Substitutions in a nanobody designed against an armadillo repeat protein from Aegilops tauschii

Target sequence: MKDLLSSALVEYVIHVLDPANASVITQCGGIPLVVQCLSSPVKNTVNYALGALYYLCNPSTKNEILKPDVHRIIRDYSAAGAVNSSFSNLANAFLDKHVNS

Starting binder sequence: QVQLVETGGGLVQAGGSLRLSCAASGSNSKTFVMGWFRQAPGKEREFVATINMSDGSTYYADSVKGRFTISRDNGKNMVYLQMHSLKPEDTAIYYCAALVFERGPPSTLDNYWGQGTQVTVSS

Predicted structure:
Amino acid sequence: MKDLLSSALVEYVIHVLDPANASVITQCGGIPLVVQCLSSPVKNTVNYALGALYYLCNPSTKNEILKPDVHRIIRDYSAAGAVNSSFSNLANAFLDKHVNS
Amino acid sequence: QVQLVETGGGLVQAGGSLRLSCAASGSNSKTFVMGWFRQAPGKEREFVATINMSDGSTYYADSVKGRFTISRDNGKNMVYLQMHSLKPEDTAIYYCAALVFERGPPSTLDNYWGQGTQVTVSS
């Protein structure tokens, strides 16, 4: 199964220091779609979603992203390091930057 | 600090092939993704290909699917872009890019860009 959102996420994640890309994704309503990818059964889609949220989350988007269910999902990925170190590394980076700072 | 250095660019006739290389110096085994972008004169930088460094999964722009192959050398933090069936519209500066996980405190995900290598495809 080809995930069209996953393809867009791949391009965005590599370009993430361009603030215009993050702003365009936010303005186009992309945040809910990226959040939805956190529950994907495709491992690489989850990885790219976590990486994208690291850069999409800022003071103006934080409340939209960090609803209780999303916060729990990210903490669950953070705790899964023995099973999937890529998920836990990316989730910890997100938590350290946007939650535990 | 991570530094990315591209090599392998050059002049080639349409239908020809080139292989680009990108070496990440100062990086560790925690590179999340590496990839290639390109920028033609007067155009915005565009995505070409990416590879997840943990599992080797690849993604390509539609314009290069079937012609370009991204690959990696896990032992050396190297990625390659093998280009076949080159067309004049592939002419651009090709940039390597990477997202690198740094274990904290604080843990971070930092991005890096190379300086680029010129690829010119003549008709």

The target is an armadillo repeat-containing domain-containing protein from Aegilops tauschii subsp. strangulata, or possibly one domain of it. The site is almost entirely helical and draws on three stretches of the target, S7 to V24, K43 to Y55 and N89 to D96. It mixes aliphatic side chains (V10, I14, L17, L90) and tyrosines (Y48, Y54, Y55) with charged residues (E11, K43, D96 and, in a loop, D18).

The binder is a nanobody of 123 residues whose starting sequence cannot be placed reliably on the target. Both chains are numbered sequentially, without an antibody scheme. Each trial modifies the best design so far, called the baseline. All structures and binding outcomes here are computed, and none is measured.

Trial 1 changes the binder by T to L at position 50 and D to R at position 55, both in CDR2, and L to Y at position 109 in CDR3. No contacts can be assigned to the old residues. In the prediction, the combination appears to impair binding. The variant also lacks a reliable pose, and the effects of added bulk and reversed charge cannot be separated.

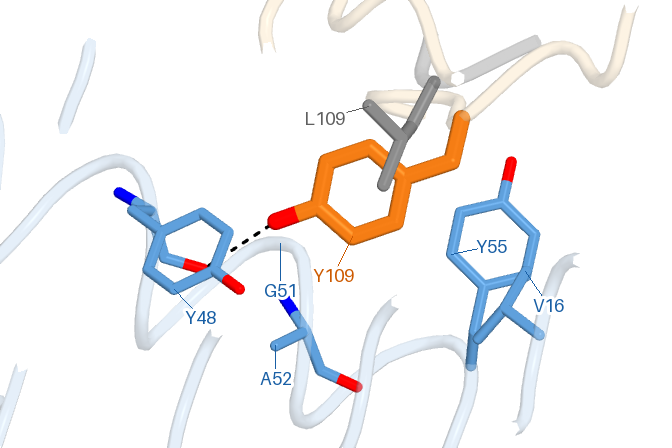
L to Y at position 109, with the old binder laid onto the new pose, showing the old side chain in gray, the new one in orange and target residues including Y48, G51 and Y55 in blue. The close-ups each come from a single predicted structure, whose polar contacts are dashed; a bond that most other predictions lack is treated as absent in the text.

Trial 2 combines D to T at position 55 in CDR2 with F to D at position 101 and P to G at position 106 in CDR3, none with known partners. The likely effect is that predicted binding gets weaker. Placement remains uncertain. Losing an aromatic ring or loosening the loop with glycine could contribute, but no substitution can be singled out.

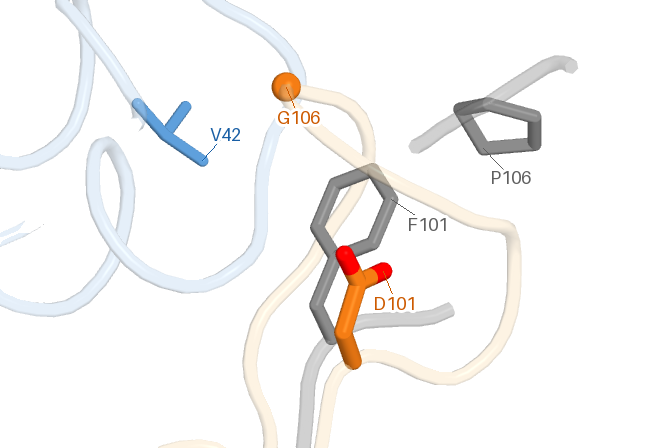
F to D at position 101 and P to G at position 106, with target V42 and the old binder laid onto the new pose.

Trial 3 makes L to A at position 109 alone, trimming a CDR3 side chain with undefined contacts to a methyl group. If edited this way, the binder is expected to bind less strongly. No dependable pose emerges, although the result suggests that the leucine's nonpolar bulk is useful.

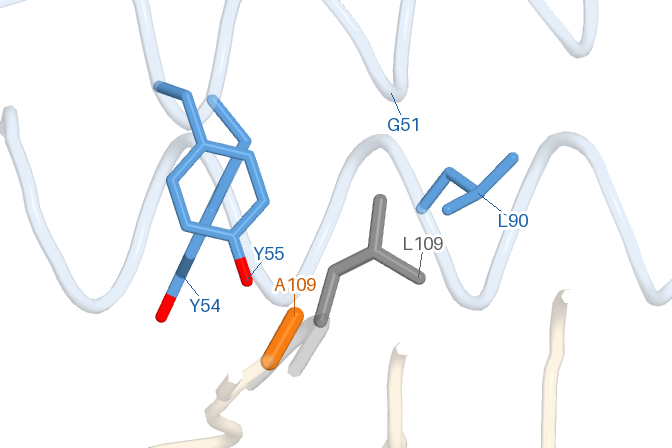
L to A at position 109, with target G51, Y54, Y55 and L90.

Trial 4 replaces the same residue more conservatively, by L to V at position 109. Against the baseline, this variant loses on predicted affinity. There are again no trustworthy contacts. Valine is hydrophobic but shorter and branched nearer the backbone, so leucine's reach or shape may matter.

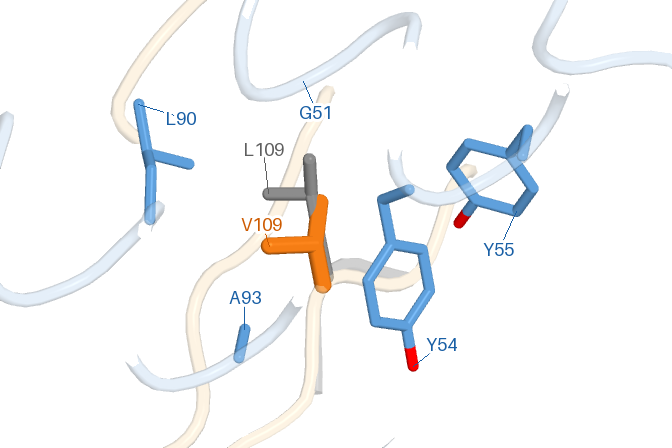
L to V at position 109, with target G51, Y54, Y55, L90 and A93.

Trial 5 makes S to I at position 107, exchanging a small polar CDR3 residue of unknown contacts for a larger hydrophobic one. The substitution appears to impair modelled binding. The pose stays unresolved and offers no explanation, and the starting design remains the baseline.

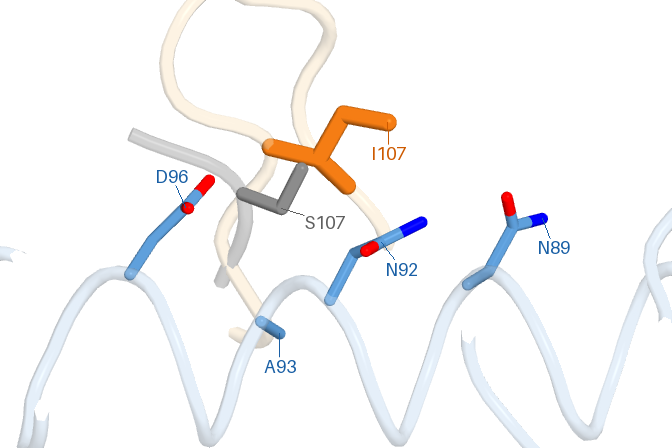
S to I at position 107, with target N89, N92, A93 and D96.

Trial 6 makes N to D at position 52 in CDR2, where the asparagine has no assignable partner. The likely effect is that computed binding gets stronger. The binder now adopts a credible pose, in which its D52 hydrogen bonds to target Y48. Aspartate is about the size of asparagine but is charged and a stronger hydrogen bond acceptor, which may help settle the loop. This variant becomes the baseline.

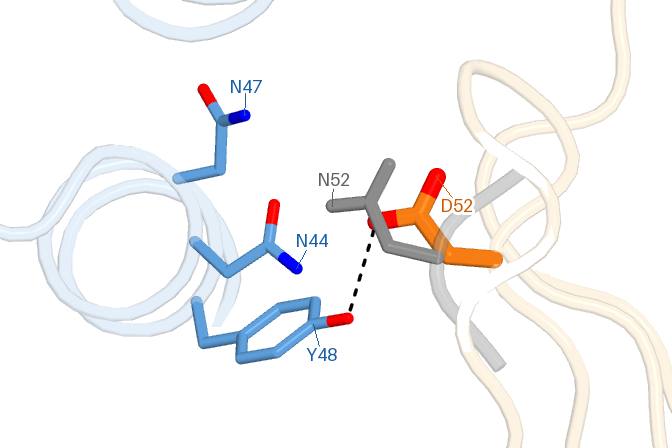
N to D at position 52, with target N44, N47 and Y48.

Trial 7 makes P to A at position 106 in CDR3, where the proline rests against target D96. With this edit, the binder is predicted to bind less strongly. It can no longer be placed with confidence. The proline ring may supply both a contact surface and a backbone restraint that alanine lacks.

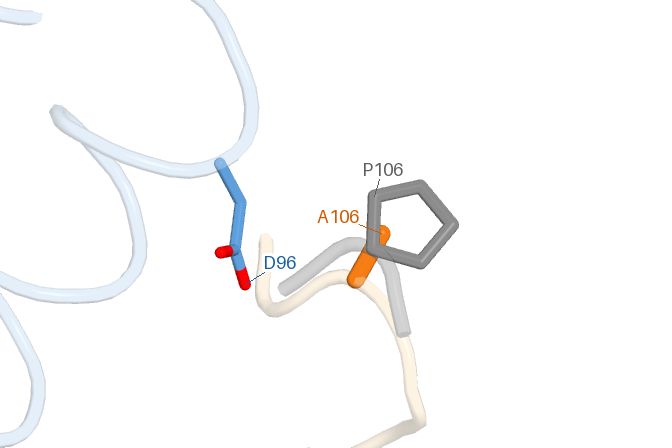
P to A at position 106, with target D96.

Trial 8 makes V to L at position 33 in CDR1, where the valine only grazes target Y48. Against the baseline, the variant wins on predicted affinity. The leucine packs against target I14, probably helped by its extra length. Binder Y59 also gains contact with target S7, and binder N111 moves from target P19 to L17. The new baseline carries L33 and D52.

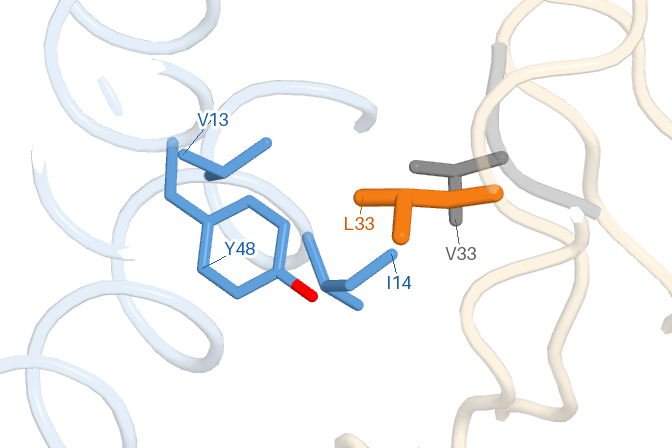
V to L at position 33, with target V13, I14 and Y48.

Trial 9 makes Y to D at position 59 in CDR2. The tyrosine lies against target S7, V10 and Y48 and hydrogen bonds to Y48. The substitution appears to impair predicted binding severely. The aspartate only brushes target S7 and V10, and binder D52 loses its packing against target Y48. In this pose, a short carboxylate seems unable to replace the broad surface of the ring.

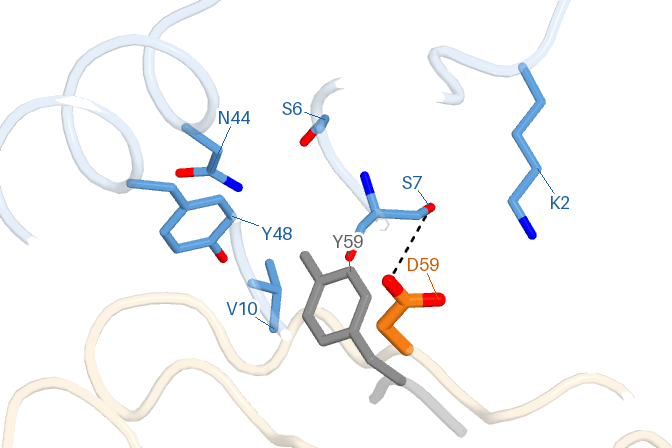
Y to D at position 59, with target residues including S7, V10, N44 and Y48.

Trial 10 makes P to R at position 106, replacing the CDR3 proline that contacts target D96. The likely effect is weaker modelled binding. The arginine hydrogen bonds to the backbone of target D96 and packs against D96 and S101 of the target. However, binder Y59 loses its packing with target S7, as does binder S107 with target A93, and these losses may outweigh the local gain.

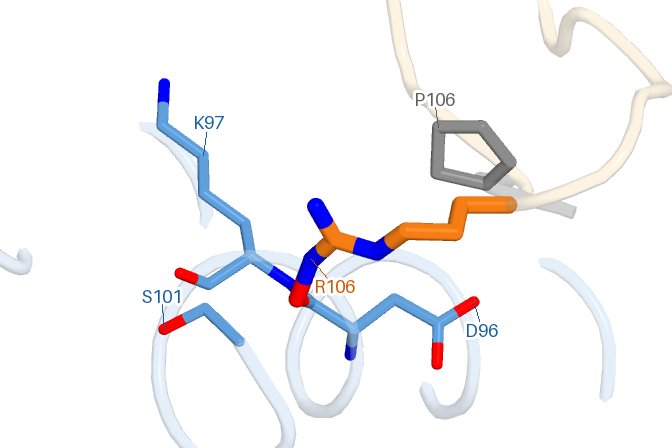
P to R at position 106, with target D96, K97 and S101.

Trial 11 combines F to L at position 32 in CDR1 with S to T at position 107 and T to S at position 108 in CDR3. Binder F32 sits against target N47, Y48 and L90. Binder S107 contacts target N92 and A93 and makes a backbone hydrogen bond to D96, while binder T108 lightly touches target Y54 and A93. So edited, the binder is expected to bind far less strongly. The pose becomes unreliable. Loss of the ring or crowding by the added methyl at position 107 could be responsible, but neither is isolated.

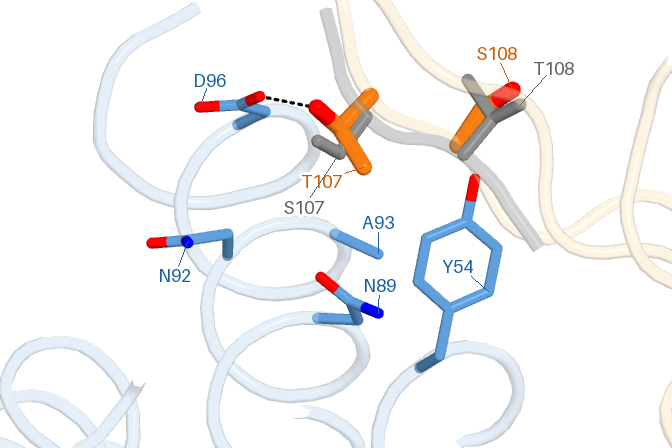
S to T at position 107 and T to S at position 108, with target Y54, N89, N92, A93 and D96.

Trial 12 makes P to R at position 105, a CDR3 residue without persistent target contact. Against the baseline, the variant loses on computed affinity. The arginine finds no steady partner either, although binder F101 gains packing against target L90. The contacts do not explain the loss, which might reflect a role for proline in shaping the loop.

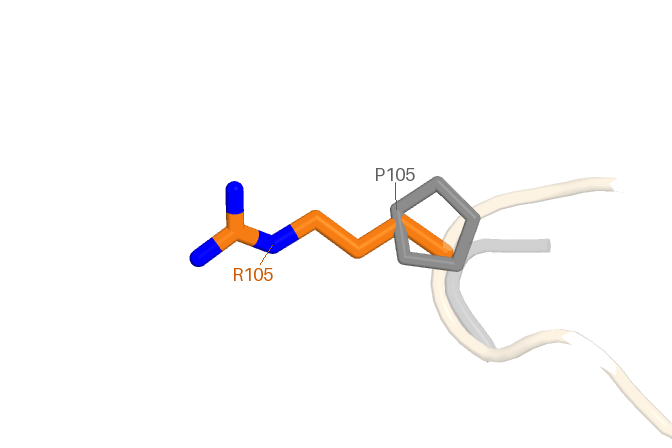
P to R at position 105, with no target residue close enough to be drawn.

Trial 13 combines Y to D at position 59 in CDR2 with L to W at position 99 and F to V at position 101 in CDR3. Binder Y59 contacts target S7, V10 and Y48, hydrogen bonding to the last. Binder L99 meets target L17 and Y55, and binder F101 meets target N89. The combination appears to improve predicted binding greatly, and all three substitutions enter the baseline.

The pose shifts. Binder D59 packs against and hydrogen bonds to target Y48. Binder W99 keeps the leucine's partners and adds a hydrogen bond to the backbone of target L17, while binder V101 reaches target N89 and L90. Salt bridges form between binder R45 and target D18 and between binder D52 and target K43, and binder T50 hydrogen bonds to target Y48. In exchange, binder F32 leaves target N47 and Y48, and binder F37 leaves target I14. Tryptophan offers a hydrogen bond donor that leucine lacks, but no single substitution can be credited. Since D59 alone is strongly disfavored in trial 9, the CDR3 changes probably permit a pose that accommodates it.

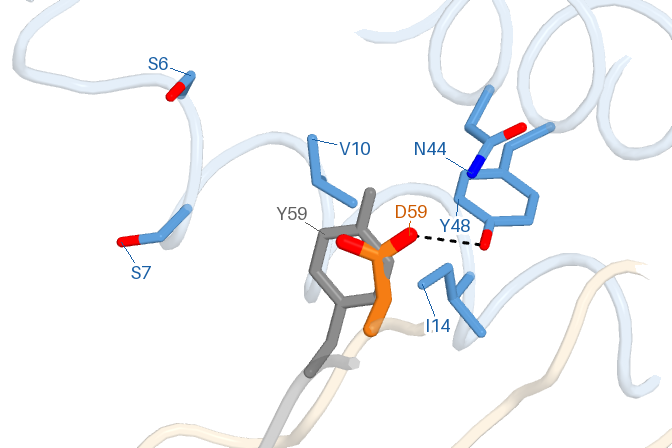
Y to D at position 59, with target residues including V10, I14, N44 and Y48.

Trial 14 makes D to P at position 59, replacing the CDR2 aspartate that packs against and hydrogen bonds to target Y48. The likely effect is that predicted binding gets much weaker. No reliable pose remains. Proline lacks the side-chain hydrogen bonding that both tyrosine and aspartate provide here, and it may also distort the backbone.

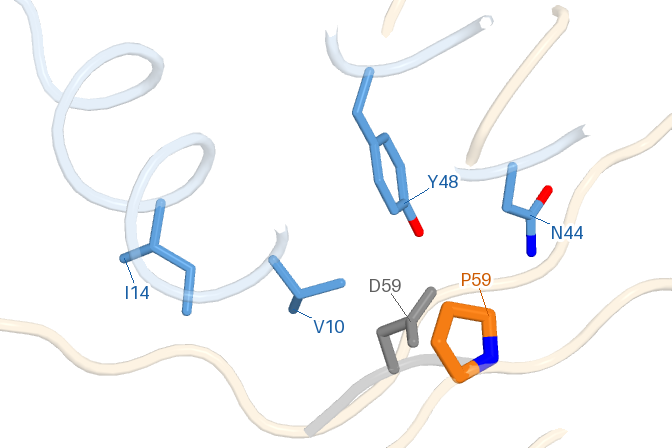
D to P at position 59, with target V10, I14, N44 and Y48.

Trial 15 makes P to R at position 106 on the current baseline, where the proline still lies against target D96. With this edit, the binder is predicted to bind about as strongly. The arginine hydrogen bonds to the backbone of target D96 and contacts target S101, while binder S107 loses its packing with target N92. Gains and losses seem to balance here, unlike in trial 10, so the cost of arginine apparently depends on the surrounding interface. The baseline keeps proline.

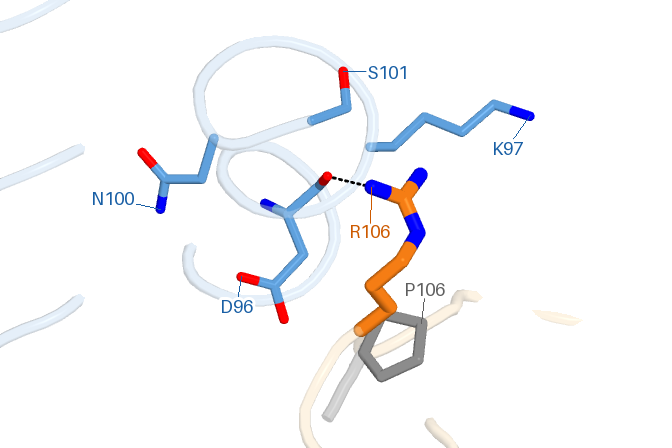
P to R at position 106, with target D96, K97, N100 and S101.

Trial 16 combines S to T at position 107, T to V at position 108 and N to D at position 111, all in CDR3. Binder S107 meets target N92 and A93 and makes a backbone hydrogen bond to D96, and binder T108 skims target Y54 and A93. Binder N111 packs against target P19 and Y55 and hydrogen bonds to that tyrosine. Against the baseline, the variant loses heavily on predicted affinity. Its placement becomes uncertain. Threonine at position 107 is shared with trial 11 and may fit poorly, but a lost hydroxyl at 108 or a new charge at 111 could also be the cause.

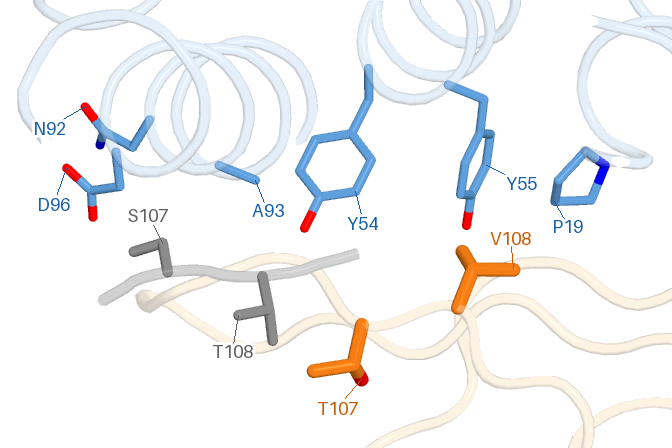
S to T at position 107 and T to V at position 108, with the variant laid onto the earlier design's pose beside target residues including Y54, N92, A93 and D96.

The best design overall is that of trial 13, which differs from the start by L33, D52, D59, W99 and V101. It has a confidently modelled interface and is predicted to bind far better than the starting nanobody.

Final binder sequence: QVQLVETGGGLVQAGGSLRLSCAASGSNSKTFLMGWFRQAPGKEREFVATIDMSDGSTDYADSVKGRFTISRDNGKNMVYLQMHSLKPEDTAIYYCAAWVVERGPPSTLDNYWGQGTQVTVSS

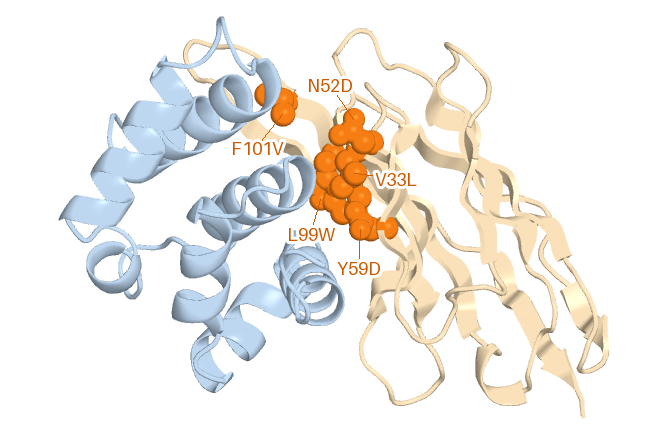
The whole final complex, with the target in pale blue, the binder in pale orange and the side chains that differ from the start as orange spheres.

The predictions favor a binder that meets target K43, N44 and Y48 with short polar and acidic side chains in CDR2. Binder D52, beneficial as a single substitution, joins binder D55 in salt bridges to target K43. Binder T50 and D59 hydrogen bond to target Y48, and binder S57 to target N44. In CDR1, leucine is favored over valine at position 33 and ends up against target Y48, while binder F32 covers target L90. The framework also participates, although no trial varies it: binder F37, R45 and W113 surround target D18, and binder F47 lies against target E11 and I14.

In CDR3, the favored design places large hydrophobic side chains around target Y55. Binder W99 spans target L17 and Y55. Binder L109 packs against target G51, Y54, Y55 and L90, with backbone hydrogen bonds to both tyrosines, which may explain why shorter residues fare worse. Binder N111 adds a neutral hydrogen bonding partner for target Y55, and the compact binder residues V101, P106 and S107 follow the target from N89 to D96.

The predictions argue against shortening binder L109, placing isoleucine at position 107 or proline at 59, and introducing D59 without the accompanying CDR3 changes. Tested replacements of the prolines at 105 and 106 are neutral at best, and both combinations that alter positions 107 and 108 together are strongly disfavored. A new local hydrogen bond does not ensure better predicted binding when packing is lost elsewhere.